The target was L-ribulose-5-phosphate 4-epimerase from Lachnospiraceae: MYLEFLEVKNAYIKASRRAFACGLAAASGGNISARIPGSGYMLIKPSGITLGDADEDNLLITDLEGTVIEGVRKPTKETILHGGIYRKMPEVGGIVHAHPLYSLMCANCFDLLPLVTKQMKQITDSPVPICKLKSLTVEQEGMEEIYRSLEQINRPCGFLLEEHGVVAFAKNVIEAEYIAELIEENARVYWNMKLMERGGAN

The starting design was an 80-residue minibinder: GMTREEAEALVADESIPADARFPELLYNFEVAMLEGGPEEDSEEMIEGLRRLLPEVSPSFKPLAEMFLEKSVEEYRRRRQ

Predicted complex (target, then binder):
């Protein structure tokens, strides 16, 4: 319904701007989407702008395959990632993908990200999986690897991609953005715990 | 809620672009549907939305059409 779309639109703009302002995304990096309820459509980041640029004048609506319904720009190159998650997980209403430093470092160095913060333990009871895909651009075969990892997780909220970044998802895009921030905070704590262990027991 | 007369006035107000009139009328139609407003007011809003639909910009029209279809479907369902 249209009233729900208005709420989703406002939430999408707010979450996109927040992700940029808090440093989850730099330059034109990162992408974000929100499911439009009761439809096969999503709001999704256009190519060529920053997450901080989001406003009512540059919105892009596609189907879950990335076919543009509304807007003039091309969608992010990662529409398969977003559309795939929405098709697989009907309860997901928002997705944030970004390249923050500690998530990236953990994705490159470990096989999973343990929960080491109280806030993450309140969101989920399983480590954040780390997917090691053949391509930096997520394609259909990469999606199958992601699905396999997520199917083994109780209450999944996101995953890391080796050499790429974080993907966070939730029932709406505001919560997905919060989860992306919290995964990055957890990654920062965990990285420093591991660094202390390598530096010795002093 | 928006009355039948207010809906007619909004539809006729060419000082406001159709891309703005259509969403405002749709908003009020959905509010009326949720609040259980008079059937005559709701039916006038539906007719107004159908008259405005050809006037919206080509880029907005597919989205406008989808929302109208879904809102009318839900309205009819609630009145059965």
């Amino acid at each position: 319904m249209y009233l729900e779309f208005l709420e989703v639109k406002n939430a999408y703009i707010k979450a996109s701007r927040r992700a940029f302002a808090c440093g989850l995304a730099a330059a034109s990096g990162g992408n974000i989407s929100a499911r439009i309820p009761g439809s096969g459509y999503m709001l999704i980041k256009p190519s060529g702008i920053t997450l901080g640029d989001a406003d009512e004048d540059n919105l892009l609506i596609t189907d879950l395959e990335g076919t543009v319904i509304e807007g003039v720009r091309k969608p992010t190159k990662e529409t398969i990632l977003h559309g795939g998650i929405y098709r697989k997980m009907p309860e997901v209403g928002g997705i944030v993908h970004a390249h923050p430093l500690y998530s990236l470092m953990c994705a490159n160095c470990f096989d999973l990200l343990p929960l080491v913060t109280k806030q993450m333990k309140q969101i989920t009871d399983s480590p954040v999986p780390i997917c090691k895909l053949k391509s930096l651009t997520v394609e259909q075969e990469g999606m199958e690897e992601i699905y396999r990892s997520l199917e083994q997780i109780n209450r999944p909220c996101g995953f890391l991609l080796e050499e790429h970044g974080v993907v966070a998802f939730a029932k709406n895009v505001i919560e997905a953005e919060y989860i992306a921030e919290l995964i990055e905070e957890n990654a920062r704590v965990y990285w420093n715990m591991k660094l202390m262990e390598r530096g010795g027991a002093n | 809620g928006m009355t039948r007369e207010e809906a007619e006035a909004l539809v006729a107000d060419e000082s406001i672009p159709a891309d703005a009139r259509f969403p405002e009328l749709l908003y009020n139609f959905e509010v009326a549907m949720l609040e259980g407003g008079p059937e005559e007011d709701s039916e006038e809003m539906i007719e107004g939305l159908r008259r405005l639909l050809p006037e919206v910009s080509p880029s907005f029209k597919p989205l406008a059409e989808m929302f109208l279809e879904k809102s009318v479907e839900e309205y009819r369902r609630r009145r059965q």

The site comprised the target's amino terminus and first helix (Met1, Tyr2, Leu3, Phe5, Leu6), a loop from Ile36 to Ser39, and strand residues Tyr41, Ile61 and Val68 to Glu70. The binder met it with its second and fourth helices. All structures and binding effects described here were computed by a model, not measured in a laboratory. Each step was compared with the best design so far, called the reference.

The first mutation, Pro23His, replaced a second-helix proline that only grazed target Tyr2. The variant's predicted grip on the target tightened, and it became the reference. The histidine hydrogen-bonded to target Tyr2 and Glu70, while binder Ser59 and Phe60 gained hydrogen bonds to the backbone of target Ile69. An imidazole ring can both donate and accept hydrogen bonds, which probably let it bridge the site's helix and strands.

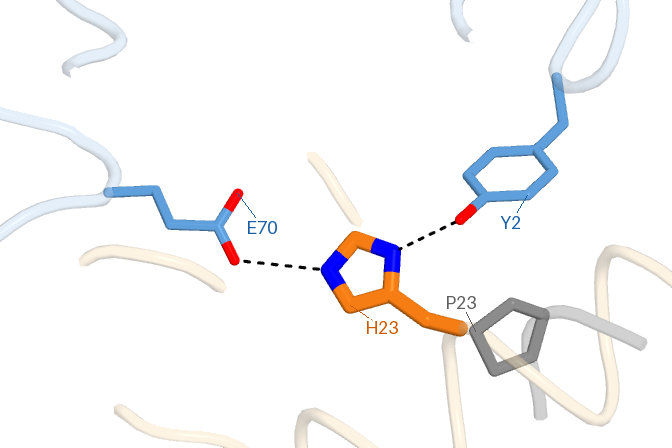
Pro23His beside target Tyr2 and Glu70, with the old side chain gray, the new one orange and target residues blue. The close-ups each come from a single predicted structure, whose polar contacts are dashed; some don't hold up in repeat predictions, and the text doesn't count them.

Phe60Leu altered a fourth-helix residue that lay against target Glu70 and shared a backbone hydrogen bond with target Ile69. When it was introduced into the reference, predicted binding declined. Leucine still touched target Glu70 and moved its backbone bond there, but binder His23, Glu30 and Ser59 each lost a hydrogen bond. The aromatic ring may have helped to position these groups.

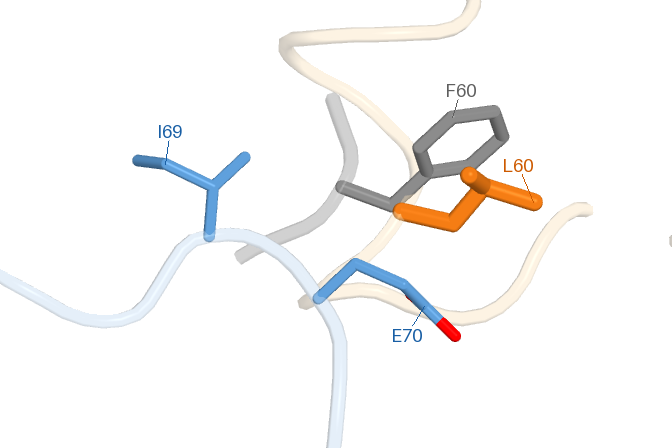
Phe60Leu beside target Ile69 and Glu70.

Leu63Ser and Lys70Phe came together. The leucine had nestled among target Tyr41, Ile61 and Ile69, and the lysine had rested on target Met1. The variant was predicted to lose affinity. Serine left the hydrophobic patch to bond with target Glu70, which lost its bond to binder His23, while phenylalanine touched target Met1 and Ser39. Uncovering the patch was a likely cost, although neither mutation was tested alone.

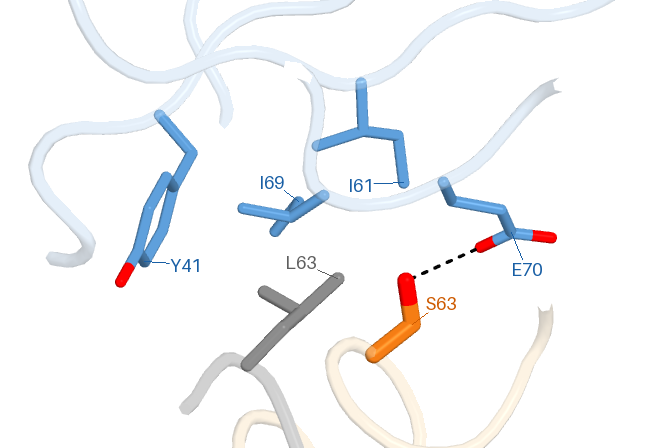
Leu63Ser with target Tyr41, Ile61, Ile69 and Glu70.

Leu26Met changed a second-helix side chain that leaned on target Tyr2. The modelled grip tightened, and the mutation was carried forward. Methionine touched the same tyrosine, so the contacts did not explain the gain; its flexible chain may have fitted the ring better.

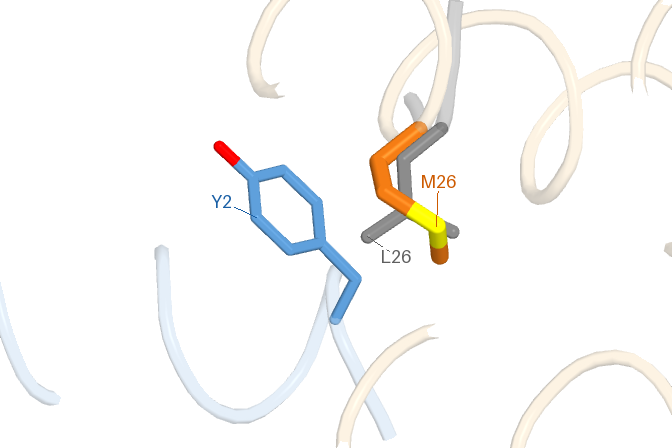
Leu26Met beside target Tyr2.

In the fourth helix, Lys70Tyr replaced the lysine resting on target Met1, and Ser71Thr a serine that brushed target Met1 and Tyr2. With both in the reference, computed binding declined. The new residues kept the same partners, leaving no evident cause.

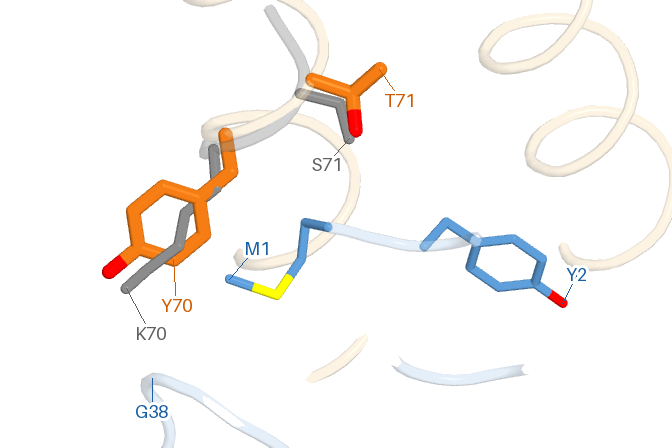
Lys70Tyr and Ser71Thr near target Met1, Tyr2 and Gly38.

His23Glu and Leu63Phe changed both the bridge between target Tyr2 and Glu70 and the leucine covering target Tyr41, Ile61 and Ile69. The variant was expected to lose a great deal of affinity. The binder shifted, leaving glutamate only skimming target Tyr2 and Leu6, and phenylalanine against target Phe5, Leu59, Ile61 and Glu70. Repulsion from target Glu70 and the bulk of the new ring could both have contributed.

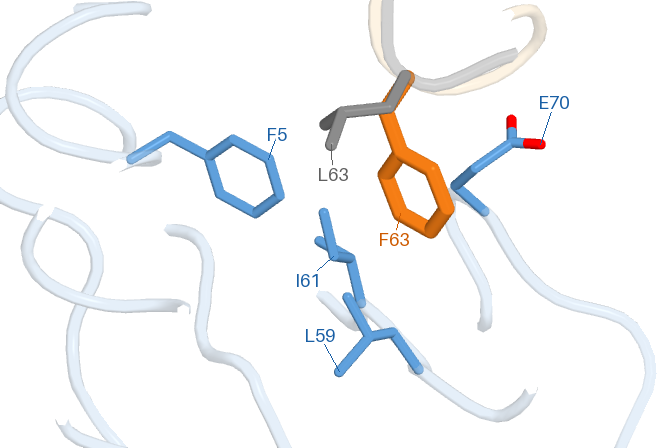
Leu63Phe with target Phe5, Leu59, Ile61 and Glu70, the old binder superimposed on the new pose.

Ser59Asp replaced a fourth-helix serine that touched target Ile69 and hydrogen-bonded to its backbone. The predicted grip loosened. Aspartate kept the contact but not the bond. It also brought a negative charge near the strand bearing target Glu70, which may have mattered more than the missing bond.

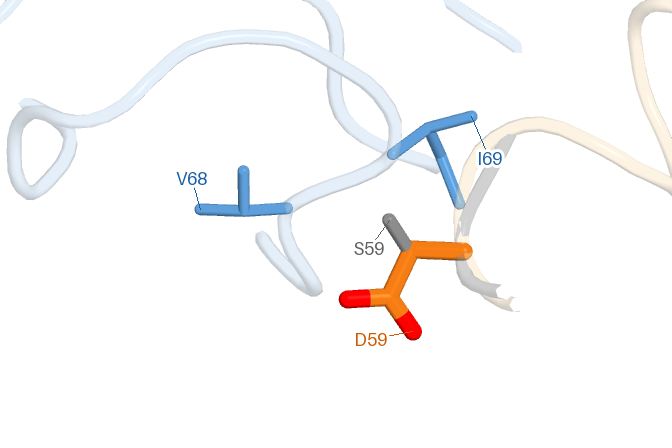
Ser59Asp beside target Val68 and Ile69.

Phe60Ile was paired with Met66Phe. The original phenylalanine had bonded through its backbone to target Ile69, and the methionine had lain against target Ser39. When the pair entered the reference, predicted binding declined steeply. The binder could not be placed reliably on the target, so no new contacts could be read and neither mutation could be singled out.

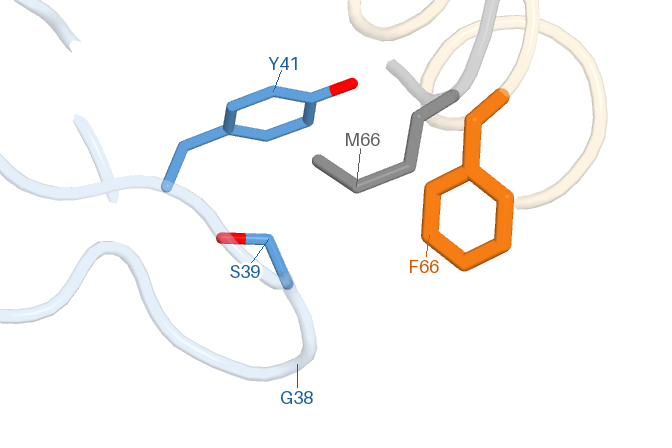
Met66Phe near target Gly38, Ser39 and Tyr41, the variant superimposed on the earlier design's pose.

His23Val and Met66His replaced the histidine bonded to target Tyr2 and Glu70 and the methionine beside target Ser39. The variant lost much of its computed affinity. The new histidine still met target Ser39, but valine merely leaned on target Tyr2, and contacts around the target's amino terminus rearranged. Since a valine side chain cannot form hydrogen bonds, the broken bridge was a plausible cause.

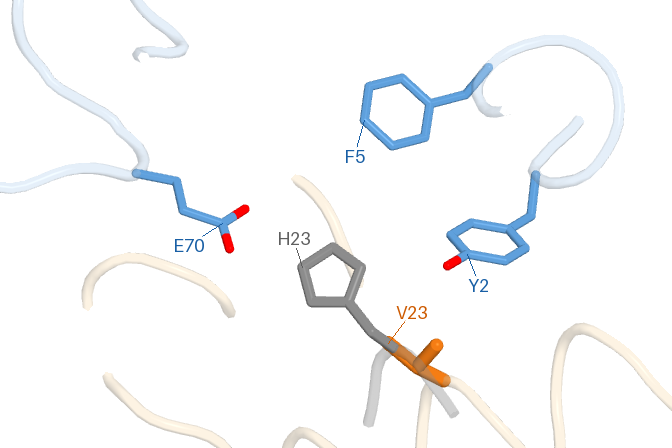
His23Val with target Tyr2, Phe5 and Glu70.

Leu63Val shortened the side chain spanning target Tyr41, Ile61 and Ile69. The modelled grip loosened sharply. Of those partners, valine reached only Ile69. Together with the serine and phenylalanine variants, this suggested that the patch needed a nonpolar side chain with leucine's reach and shape. Valine's weaker preference for helices may have added to the cost.

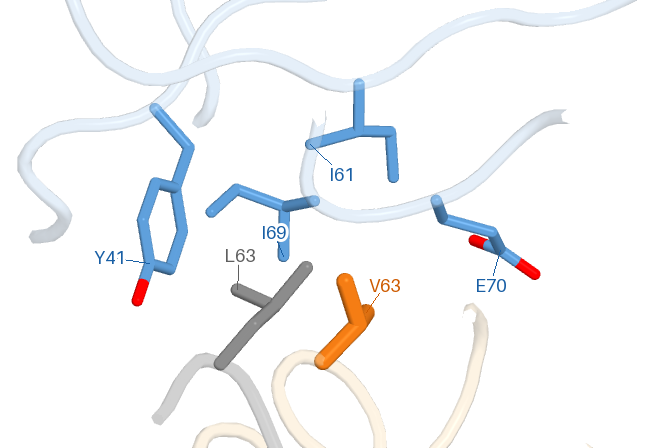
Leu63Val with target Tyr41, Ile61, Ile69 and Glu70.

Asp13Asn and Asp19Asn neutralized two binder carboxylates. The first sat in a loop with no lasting target contact, and the second lay in the second helix, close to target Glu70. With both introduced, predicted binding improved, and this variant became the reference. Binder Asn19 hydrogen-bonded to target Glu70 and Asn13 still had no steady partner, while binder Glu30 lost bonds to the backbone of target Met1 and Tyr2. Exchanging charge repulsion for a hydrogen bond was the likeliest explanation, though the mutations were not separated.

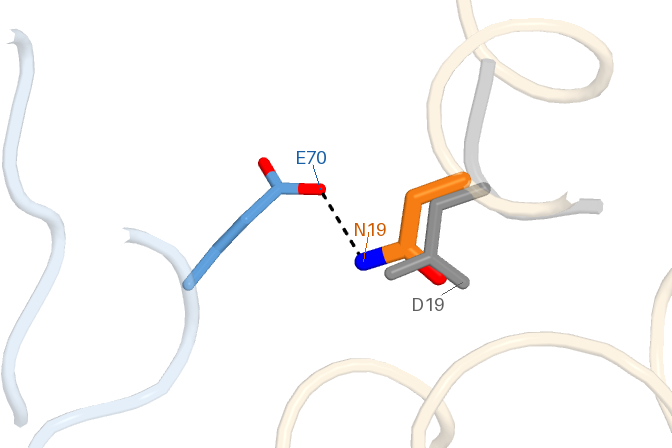
Asp19Asn beside target Glu70.

His23Glu was then tried alone, again replacing the link between target Tyr2 and Glu70. The variant was predicted to lose affinity by a wide margin. Glutamate touched target Tyr2 but bonded to neither partner, and binder Asn19 also lost its bond to target Glu70. As with valine, the bridge was gone, and here like charges probably repelled each other as well.

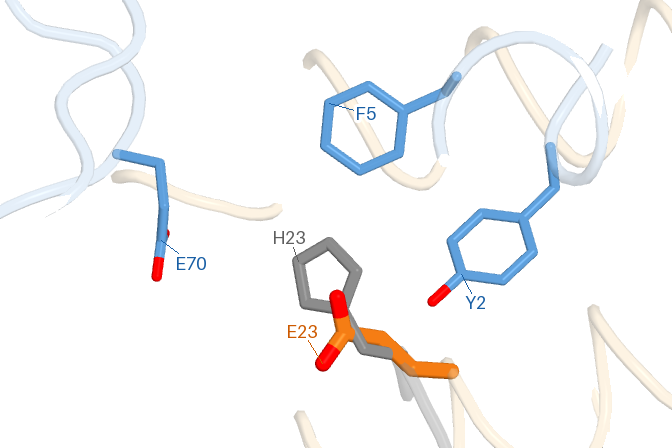
His23Glu with target Tyr2, Phe5 and Glu70.

Met26Ile and Ser59Ala changed the methionine on target Tyr2 and the serine bonded to the backbone of target Ile69. The computed grip tightened, and both mutations were kept. Isoleucine and alanine touched the same respective partners. The hydrogen bonds to target Ile69 disappeared, but binder Tyr27 regained target Tyr2, and binder Glu30 bonded to the backbone of target Tyr2 and Leu3. The serine's bond thus appeared dispensable, perhaps offset by better seating on the target's first helix.

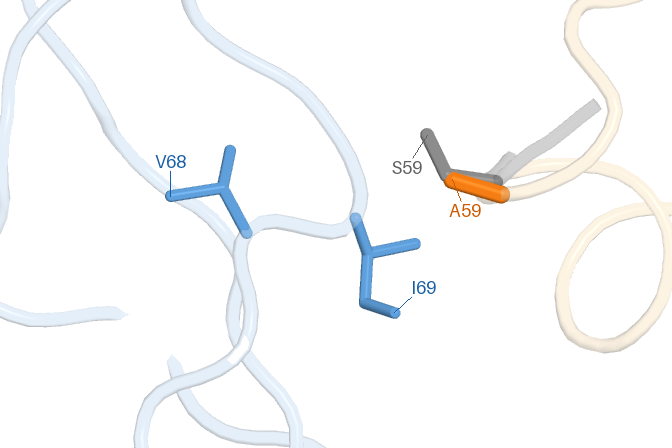
Ser59Ala beside target Val68 and Ile69.

Phe67Leu replaced a fourth-helix ring set among target Met1, Tyr2, Phe5 and Ile36. When it was placed in the reference, modelled binding fell sharply. Leucine retained only target Tyr2, and was probably too small to fill this largely nonpolar hollow.

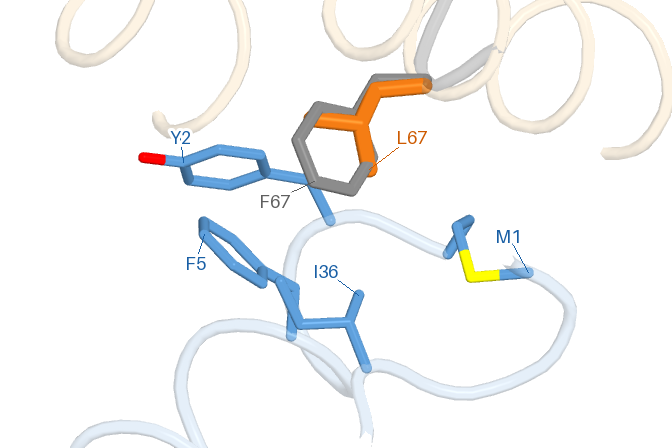
Phe67Leu with target Met1, Tyr2, Phe5 and Ile36.

Asn19Tyr and Phe60Val altered two partners of target Glu70, the asparagine bonded to it and the ring lying against it. The variant was expected to lose affinity heavily. Tyrosine kept a bond to that glutamate, but valine only grazed target Ile69, and binder His23 lost contact with target Glu70. Either crowding by tyrosine or removal of the phenylalanine could have disturbed the bridge; the latter would echo Phe60Leu.

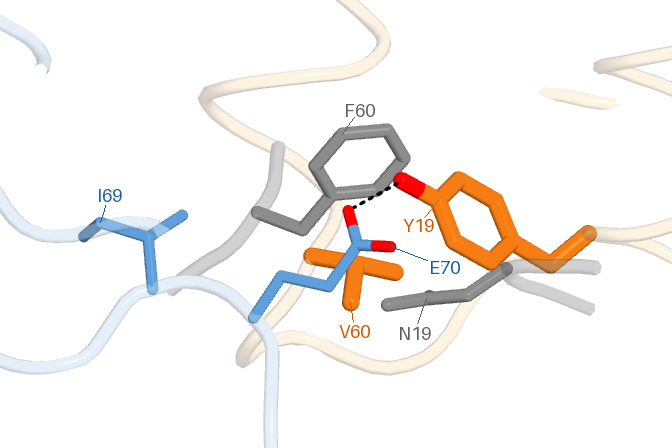
Asn19Tyr and Phe60Val near target Ile69 and Glu70.

Ile16Leu changed a binder loop residue with no persistent target contact. The predicted grip neither tightened nor loosened appreciably, and the reference was retained. Leucine likewise found no steady partner, consistent with a conservative exchange outside the interface.

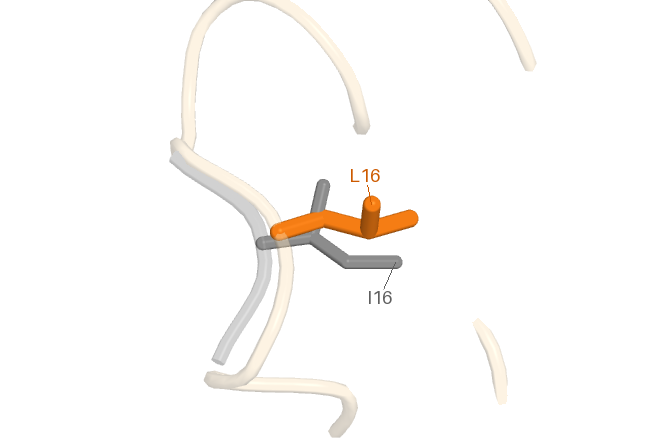
Ile16Leu, with no target residue near enough to be drawn.

The best design overall carried Asp13Asn, Asp19Asn, Pro23His, Leu26Ile and Ser59Ala. Its interface was modelled with confidence, and its predicted binding was far better than that of the starting design.

Its sequence was: GMTREEAEALVANESIPANARFHELIYNFEVAMLEGGPEEDSEEMIEGLRRLLPEVSPAFKPLAEMFLEKSVEEYRRRRQ

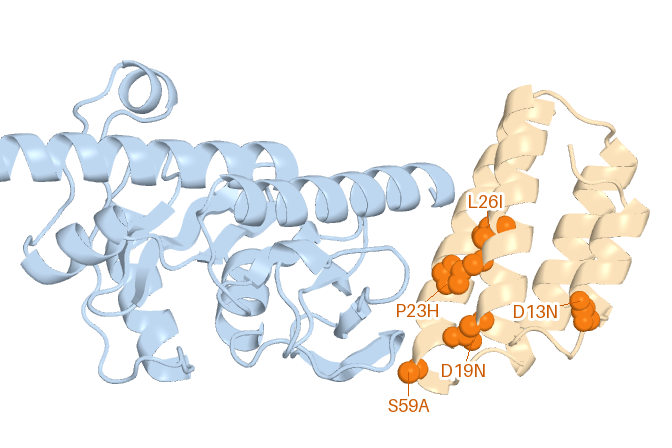
The whole final complex, with the target pale blue, the binder pale orange and side chains that differ from the start as orange spheres.

The predictions favored a binder that combined a polar bridge with closely fitted nonpolar side chains. On the polar side, they favored histidine at binder position 23, linking target Tyr2 and Glu70, and a neutral hydrogen-bonding residue such as asparagine at 19. Binder Phe60 seemed to support this arrangement, since every variant lacking it fared worse. On the nonpolar side, they favored leucine at binder position 63 over target Tyr41, Ile61 and Ile69, and phenylalanine at 67 among target Met1, Tyr2, Phe5 and Ile36. Methionine suited binder position 26, as did isoleucine when accompanied by a small, uncharged alanine at 59. Binder Tyr27, Glu30 and Leu34 engaged the target's first helix but were never varied.

The predictions disfavored acidic side chains at binder positions 19, 23 and 59, around target Glu70, and smaller side chains at 60, 63 and 67. Rings at binder positions 66 and 70 also appeared only in poorer variants, although always alongside another mutation.